Student: The target is the IS110-like transposase N-terminal domain-containing protein from Bradyrhizobium, possibly just one domain of it: MMAQNEVVVVGIDVAKDKVDACIRSLSQRQTFPSTAEGQRALIRWLRKHKVGKAVMEASGGYERDWAKALRDARIEVRIVDPKRVRSFAPHPP

The starting nanobody, numbered sequentially along its chain, is: QVQLQESGGGLVQAGGSLRLSCAVSGITDNKYNVYWYRQAPGKQRELVAIIYDDGSTYYADSAKGRFTISRDNTKNTVYLQMDNLKPEDTAVYYCNALHRGFSYWGQGTQVTVSS

Here is the predicted structure of the unmutated complex.
């Protein structure tokens, strides 16, 4: 097995007052508060680990400021809808 | 064309030492981190140590006090010095380089520590 390249991806679980960030391939995780300082700290941490892409679950709009901050810092962000995929409680039709 | 090659593994008696090398080719700006992982049969891969592009380091609890990670940017090589080896250190050791959003893995080198 020669060197295999893969994108370094962080998964970000967004809550009202914080985000939980996990780089599963590196077994690195950290929590950041929903403040301007927390946004800067997340960006520093992602850059320290050479992260190439972030994936966030939609979280009732709380993800918008985080996604904007990361994109302004030139970090690619994908937002996915967890309620259509991960919930076993039915979505209303 | 980034390539990583581990070397320096082998068979050693408990209490002994080995130095692993991770030779990195294809990266010219020295802006990469190197992570050492190990995996024993039937166990999950675990982080051992990190050296960042600024030279700072991190050690997992299992490695603290016994292992030292270092880098020589003139040779594009990262070293893991492993002292006071124990049978529990027996594993395949992998280096992983992170550069510009991508991760690159070597093939691994076997370390076997006999009692």
């Amino acid at each position: 097995m020669m060197a295999q390249n893969e994108v370094v991806v962080v998964g970000i679980d967004v809550a009202k007052d914080k985000v939980d960030a996990c780089i599963r391939s590196l077994s690195q995780r950290q929590t950041f508060p929903s403040t301007a300082e927390g946004q800067r700290a997340l960006i520093r941490w992602l850059r320290k680990h050479k992260v190439g892409k972030a994936v966030m679950e939609a979280s009732g709009g709380y993800e918008r400021d985080w996604a904007k901050a990361l994109r302004d810092a030139r970090i690619e962000v994908r937002i996915v809808d967890p309620k259509r995929v991960r919930s076993f409680a039915p979505h209303p039709p | 064309q980034v390539q990583l090659q581990e070397s320096g593994g082998g068979l050693v008696q408990a209490g002994g030492s080995l130095r692993l090398s991770c030779a990195v080719s294809g990266i010219t700006d020295n802006k990469y981190n190197v992570y050492w992982y190990r995996q024993a049969p039937g166990k999950q891969r675990e982080l051992v140590a990190i050296i960042y592009d600024d030279g700072s380091t991190y050690y997992a609890d299992s490695a603290k006090g016994r292992f030292t990670i270092s880098r020589d940017n003139t040779k594009n090589t990262v070293y893991l010095q492993m002292d006071n080896l124990k049978p529990e250190d027996t594993a395949v050791y992998y280096c992983n380089a992170l550069h510009r959003g991508f991760s690159y893995w070597g093939q691994g080198t076997q370390v076997t520590v006999s009692s």

Tutor: Every structure and every effect on binding here is a computer prediction, not a measurement.

Student: What does L98W do in the binder's CDR3?

Tutor: It ranks lower than the starting design. L98 nestles against the target's V8, L26 and K50, whereas the tryptophan variant has no reliable predicted placement. The large ring probably doesn't fit there, so leucine stays.

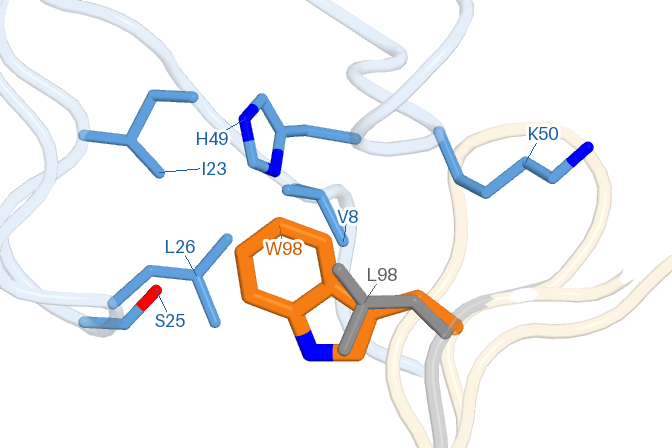
L98W near target V8, L26 and K50, with the old side chain gray, the new one orange and target residues blue. Each close-up shows one of several predicted models, with close polar atoms joined by dashes; the text goes by what most predictions agree on, which may be fewer bonds.

Student: And S103R, further along CDR3?

Tutor: This variant ranks higher and becomes the best design so far. Serine makes a backbone hydrogen bond with target E6. Arginine keeps it, adds a salt bridge to E6 and lies against E6 and S25. A long, positive side chain seems to suit this acidic neighbor, although binder L98 loses touch with target V8.

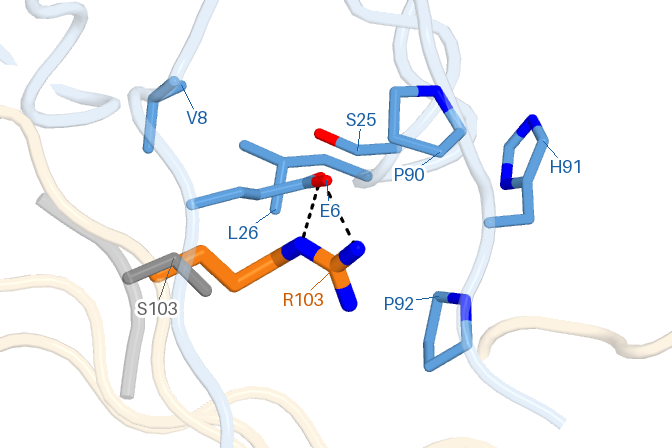
S103R with target E6, S25 and L26.

Student: What about Y52F in CDR2?

Tutor: It ranks far higher and is carried forward with R103. Both rings rest against target K48 and H49, so the local contacts don't explain the jump. Elsewhere, binder V2 gains a backbone hydrogen bond with target A3, and binder Q3 meets target M1 and M2, but the link to the missing hydroxyl is unclear.

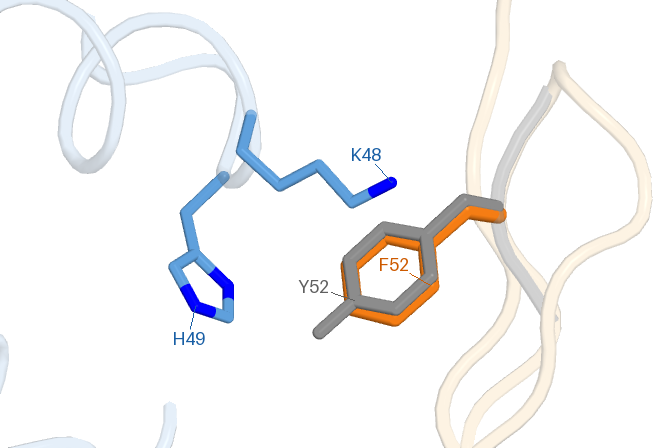
Y52F beside target K48 and H49.

Student: How does the neighboring change, D53T, fare?

Tutor: Far lower than the best design so far. D53 forms a salt bridge with target K50, and with threonine the complex can't be modelled with confidence. Losing the negative charge is the likely cause, so aspartate stays.

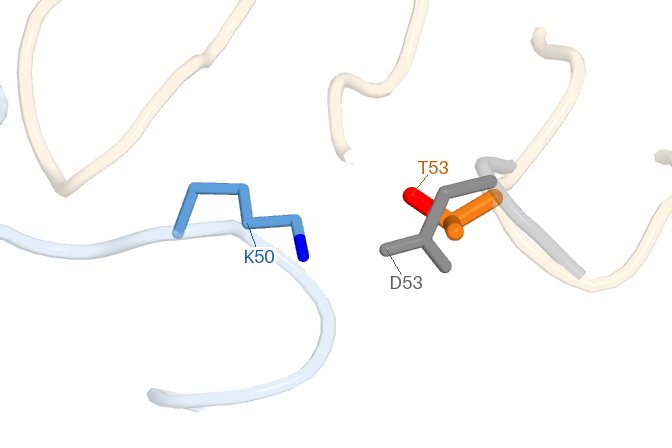
D53T near target K50, with the variant laid onto the earlier design's pose.

Student: What happens with Y35N in CDR1?

Tutor: The variant ranks lower and is dropped. Y35 leans on target L26 and H49 and hydrogen bonds to H49. Asparagine only grazes L26, apparently too short to replace either the ring or its hydroxyl. Some contacts between the two chains' N-termini also disappear.

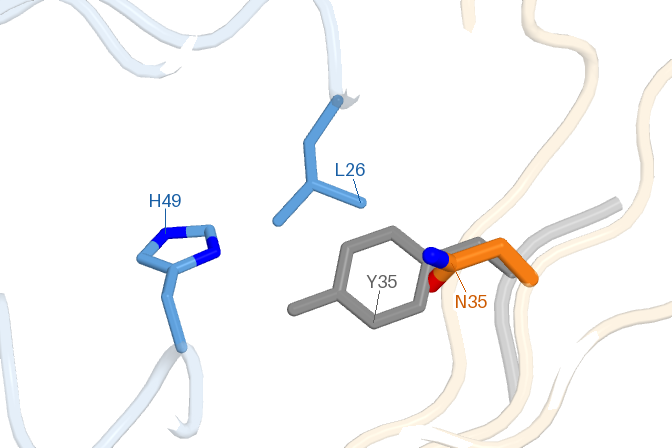
Y35N with target L26 and H49.

Student: Back in CDR3, what about F102W?

Tutor: That ranks far lower, so phenylalanine remains. F102 lies along target E6 and V7, and tryptophan reaches N5 as well. However, the same N-terminal contacts are lost, including the bond from binder V2 to target A3. The bulkier ring may shift how the chains meet.

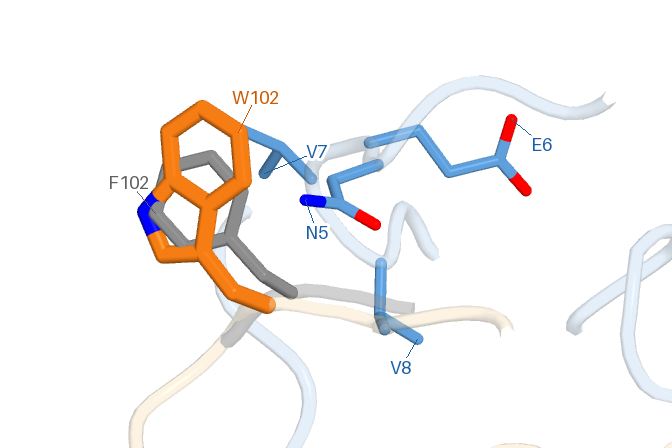
F102W alongside target N5, E6 and V7.

Student: And R103H?

Tutor: It also ranks far lower, and arginine is retained. In the best design so far, R103 makes its salt bridge with target E6 and also hydrogen bonds to the backbone of P92. Histidine leaves the binder's placement uncertain. Being shorter and mostly uncharged, it probably can't supply those interactions.

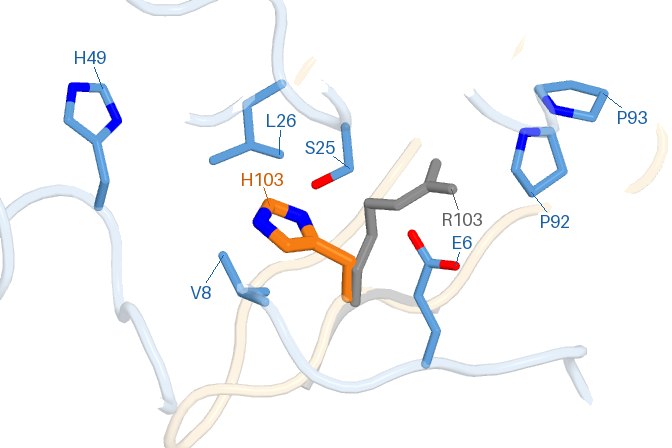
R103H near target E6, S25 and P92, with the variant laid onto the earlier design's pose.

Student: What does L98V give?

Tutor: A higher rank, making it the best design so far, with R103 and F52 still in place. Valine keeps leucine's contacts with target L26 and K50 and restores the one with V8. Binder D53 also settles against target K50. Given the tryptophan result, this site seems to prefer a compact hydrophobic side chain.

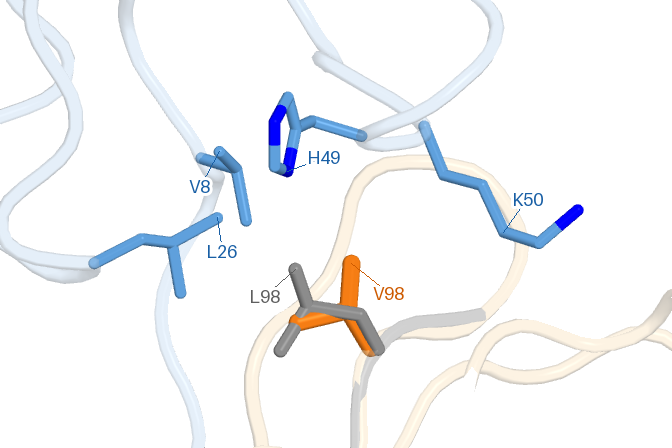
L98V among target V8, L26 and K50.

Student: How about G101A in CDR3?

Tutor: The rank is about the same, and glycine stays. Either residue makes backbone hydrogen bonds with target V8 and K50. These need no side chain, and the added methyl seems neither to obstruct them nor to contribute much.

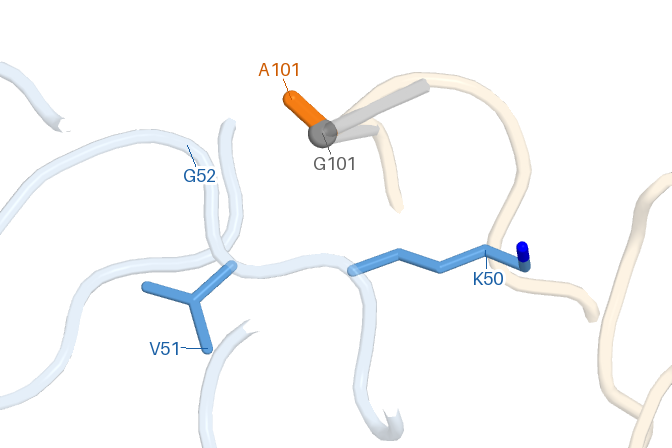
G101A near target K50, V51 and G52.

Student: What if F52Y puts the tyrosine back?

Tutor: It ranks about level, so F52 is kept. Both rings again contact target K48 and H49. With V98 present, the hydroxyl makes little difference, so the earlier large gain isn't evidence of a general preference for phenylalanine.

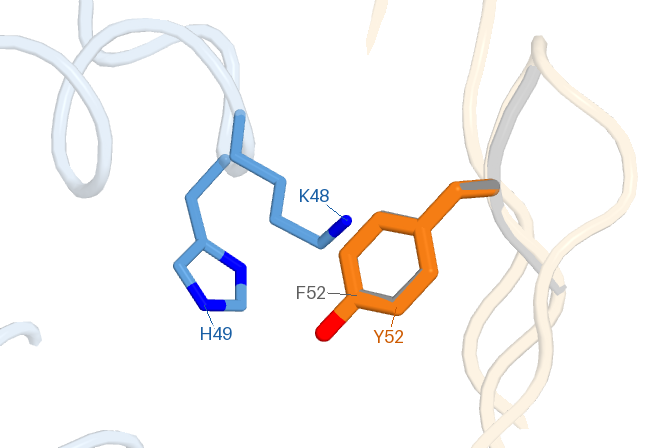
F52Y beside target K48 and H49.

Student: What does F102P do?

Tutor: This one ranks far lower and is discarded. The binder adopts a different pose, and where phenylalanine met target E6 and V7, proline makes no lasting contact. Binder residues 101 and 103 both bond to the target through their backbones, and proline's constrained ring plausibly distorts that stretch.

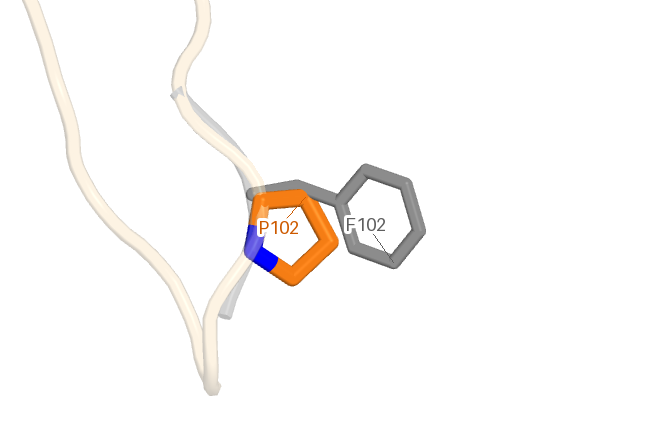
F102P with the old binder laid onto the new pose, where no target residue is close enough to be drawn.

Student: And F102L?

Tutor: Its rank is essentially unchanged, and it isn't adopted. Leucine gives up the contact with target E6 but still touches V7, which suggests that an aromatic ring is optional here.

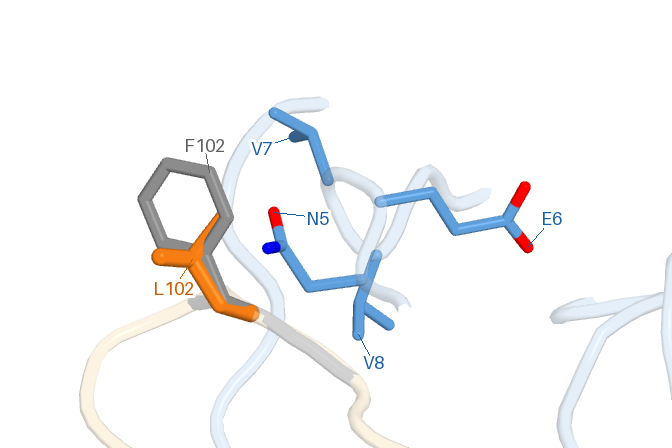
F102L near target E6 and V7.

Student: What about Y32N in CDR1?

Tutor: It ranks about the same, so tyrosine stays. Either side chain only brushes target K50, which probably explains the tolerance. Binder Y94, N96 and R103 lose contacts with target P92 or P93, without an evident cost.

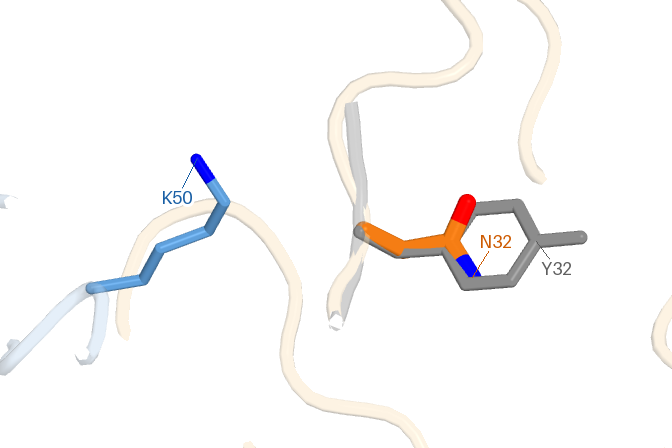
Y32N near target K50.

Student: How does F102Y compare?

Tutor: It ranks alongside the best design so far without replacing it. Tyrosine lies against target E6 and V7 just as phenylalanine does, and its hydroxyl finds no predicted bonding partner on the target.

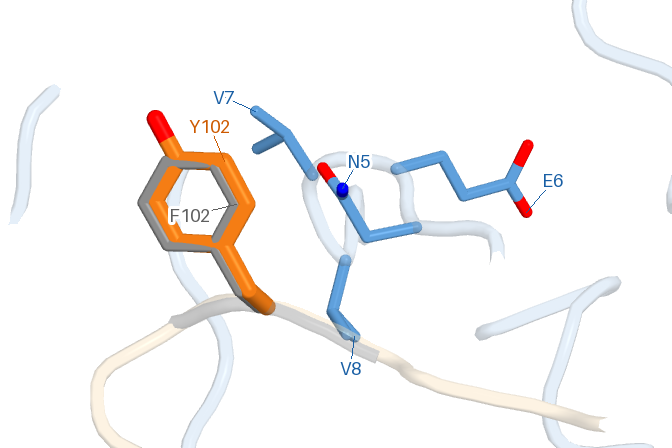
F102Y alongside target E6 and V7.

Student: And F102M?

Tutor: The rank barely moves, and F102 remains. Methionine covers target E6 and V7 and extends to N5. Tryptophan reaches those same residues, so touching N5 is unlikely to be its problem; a flexible chain may simply be easier to accommodate.

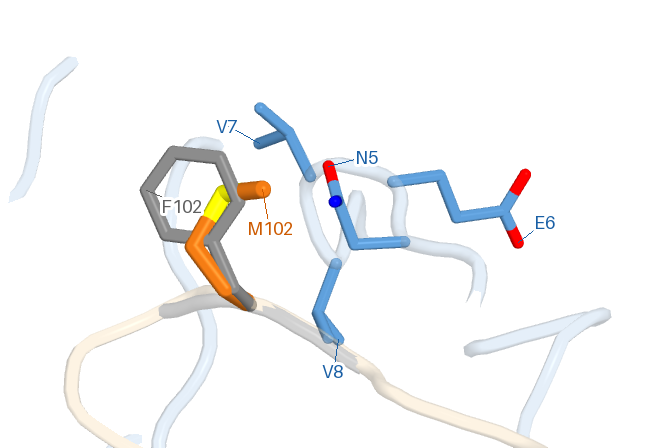
F102M alongside target N5, E6 and V7.

Student: What happens with N96Y, at the base of CDR3?

Tutor: It ranks far lower, so asparagine is kept. N96 hydrogen bonds to the backbone of target P93, while tyrosine finds no stable contact. Binder R45, R103 and W105 also lose contacts with target S25, P92 and P93, respectively. Since the Y32N variant loses the N96 bond at no clear cost, tyrosine's bulk is the likelier problem.

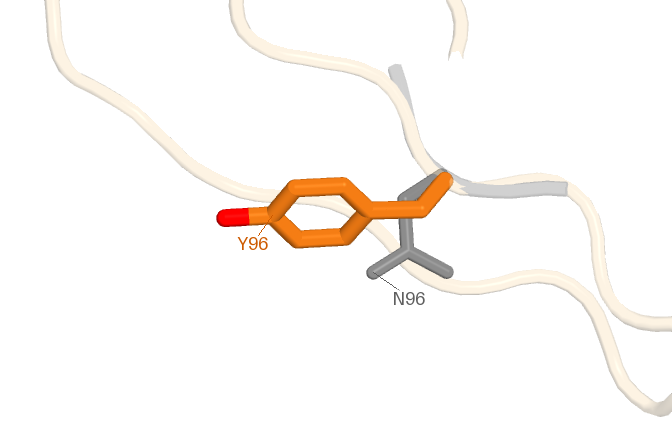
N96Y with the old binder laid onto the new pose, where no target residue is close enough to be drawn.

Student: And F52L in CDR2?

Tutor: It ranks roughly equal, and phenylalanine stays. Leucine still meets target K48 but no longer H49, so that contact from position 52 appears dispensable.

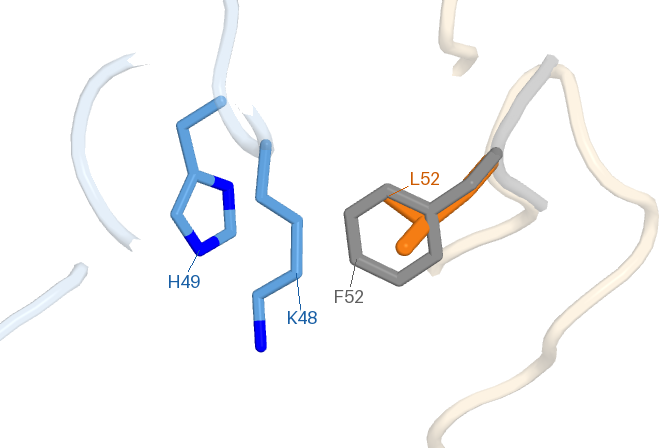
F52L near target K48 and H49.

Student: Which design comes out best overall?

Tutor: The one combining S103R, Y52F and L98V, which ranks far higher than the start and has a confidently predicted interface: QVQLQESGGGLVQAGGSLRLSCAVSGITDNKYNVYWYRQAPGKQRELVAIIFDDGSTYYADSAKGRFTISRDNTKNTVYLQMDNLKPEDTAVYYCNAVHRGFRYWGQGTQVTVSS

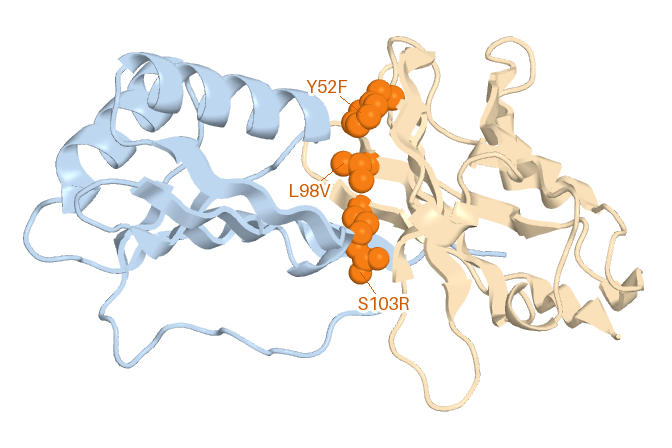
The whole final complex, with the target pale blue, the binder pale orange and the side chains that differ from the start as orange spheres.

Student: What does this target want from a binder?

Tutor: The predictions favor a CDR3 whose backbone pairs with the target, through binder G101 to V8 and K50, R103 to E6, and the adjoining framework residue W105 to Q4. They also favor complementary charges, with arginine at 103 facing target E6 and aspartate at 53 facing K50. Position 98 does best with a compact hydrophobic residue such as valine among target V8, L26 and K50. Tyrosine suits 35, where it spans target L26 and H49, and the small, polar asparagine suits 96 beside target P93. Binder N33 and Y37 bond to the backbones of target K48 and L26, though no variant tests them.

There is latitude elsewhere. Binder position 102 accepts phenylalanine, tyrosine, leucine or methionine, and with V98 present, 52 accepts phenylalanine, tyrosine or leucine. Alanine at 101 and asparagine at 32 are also tolerated. The predictions argue against tryptophan at 98 or 102, proline at 102, tyrosine at 96, shortening Y35 to asparagine, and trading the charged D53 or R103 for threonine or histidine, respectively.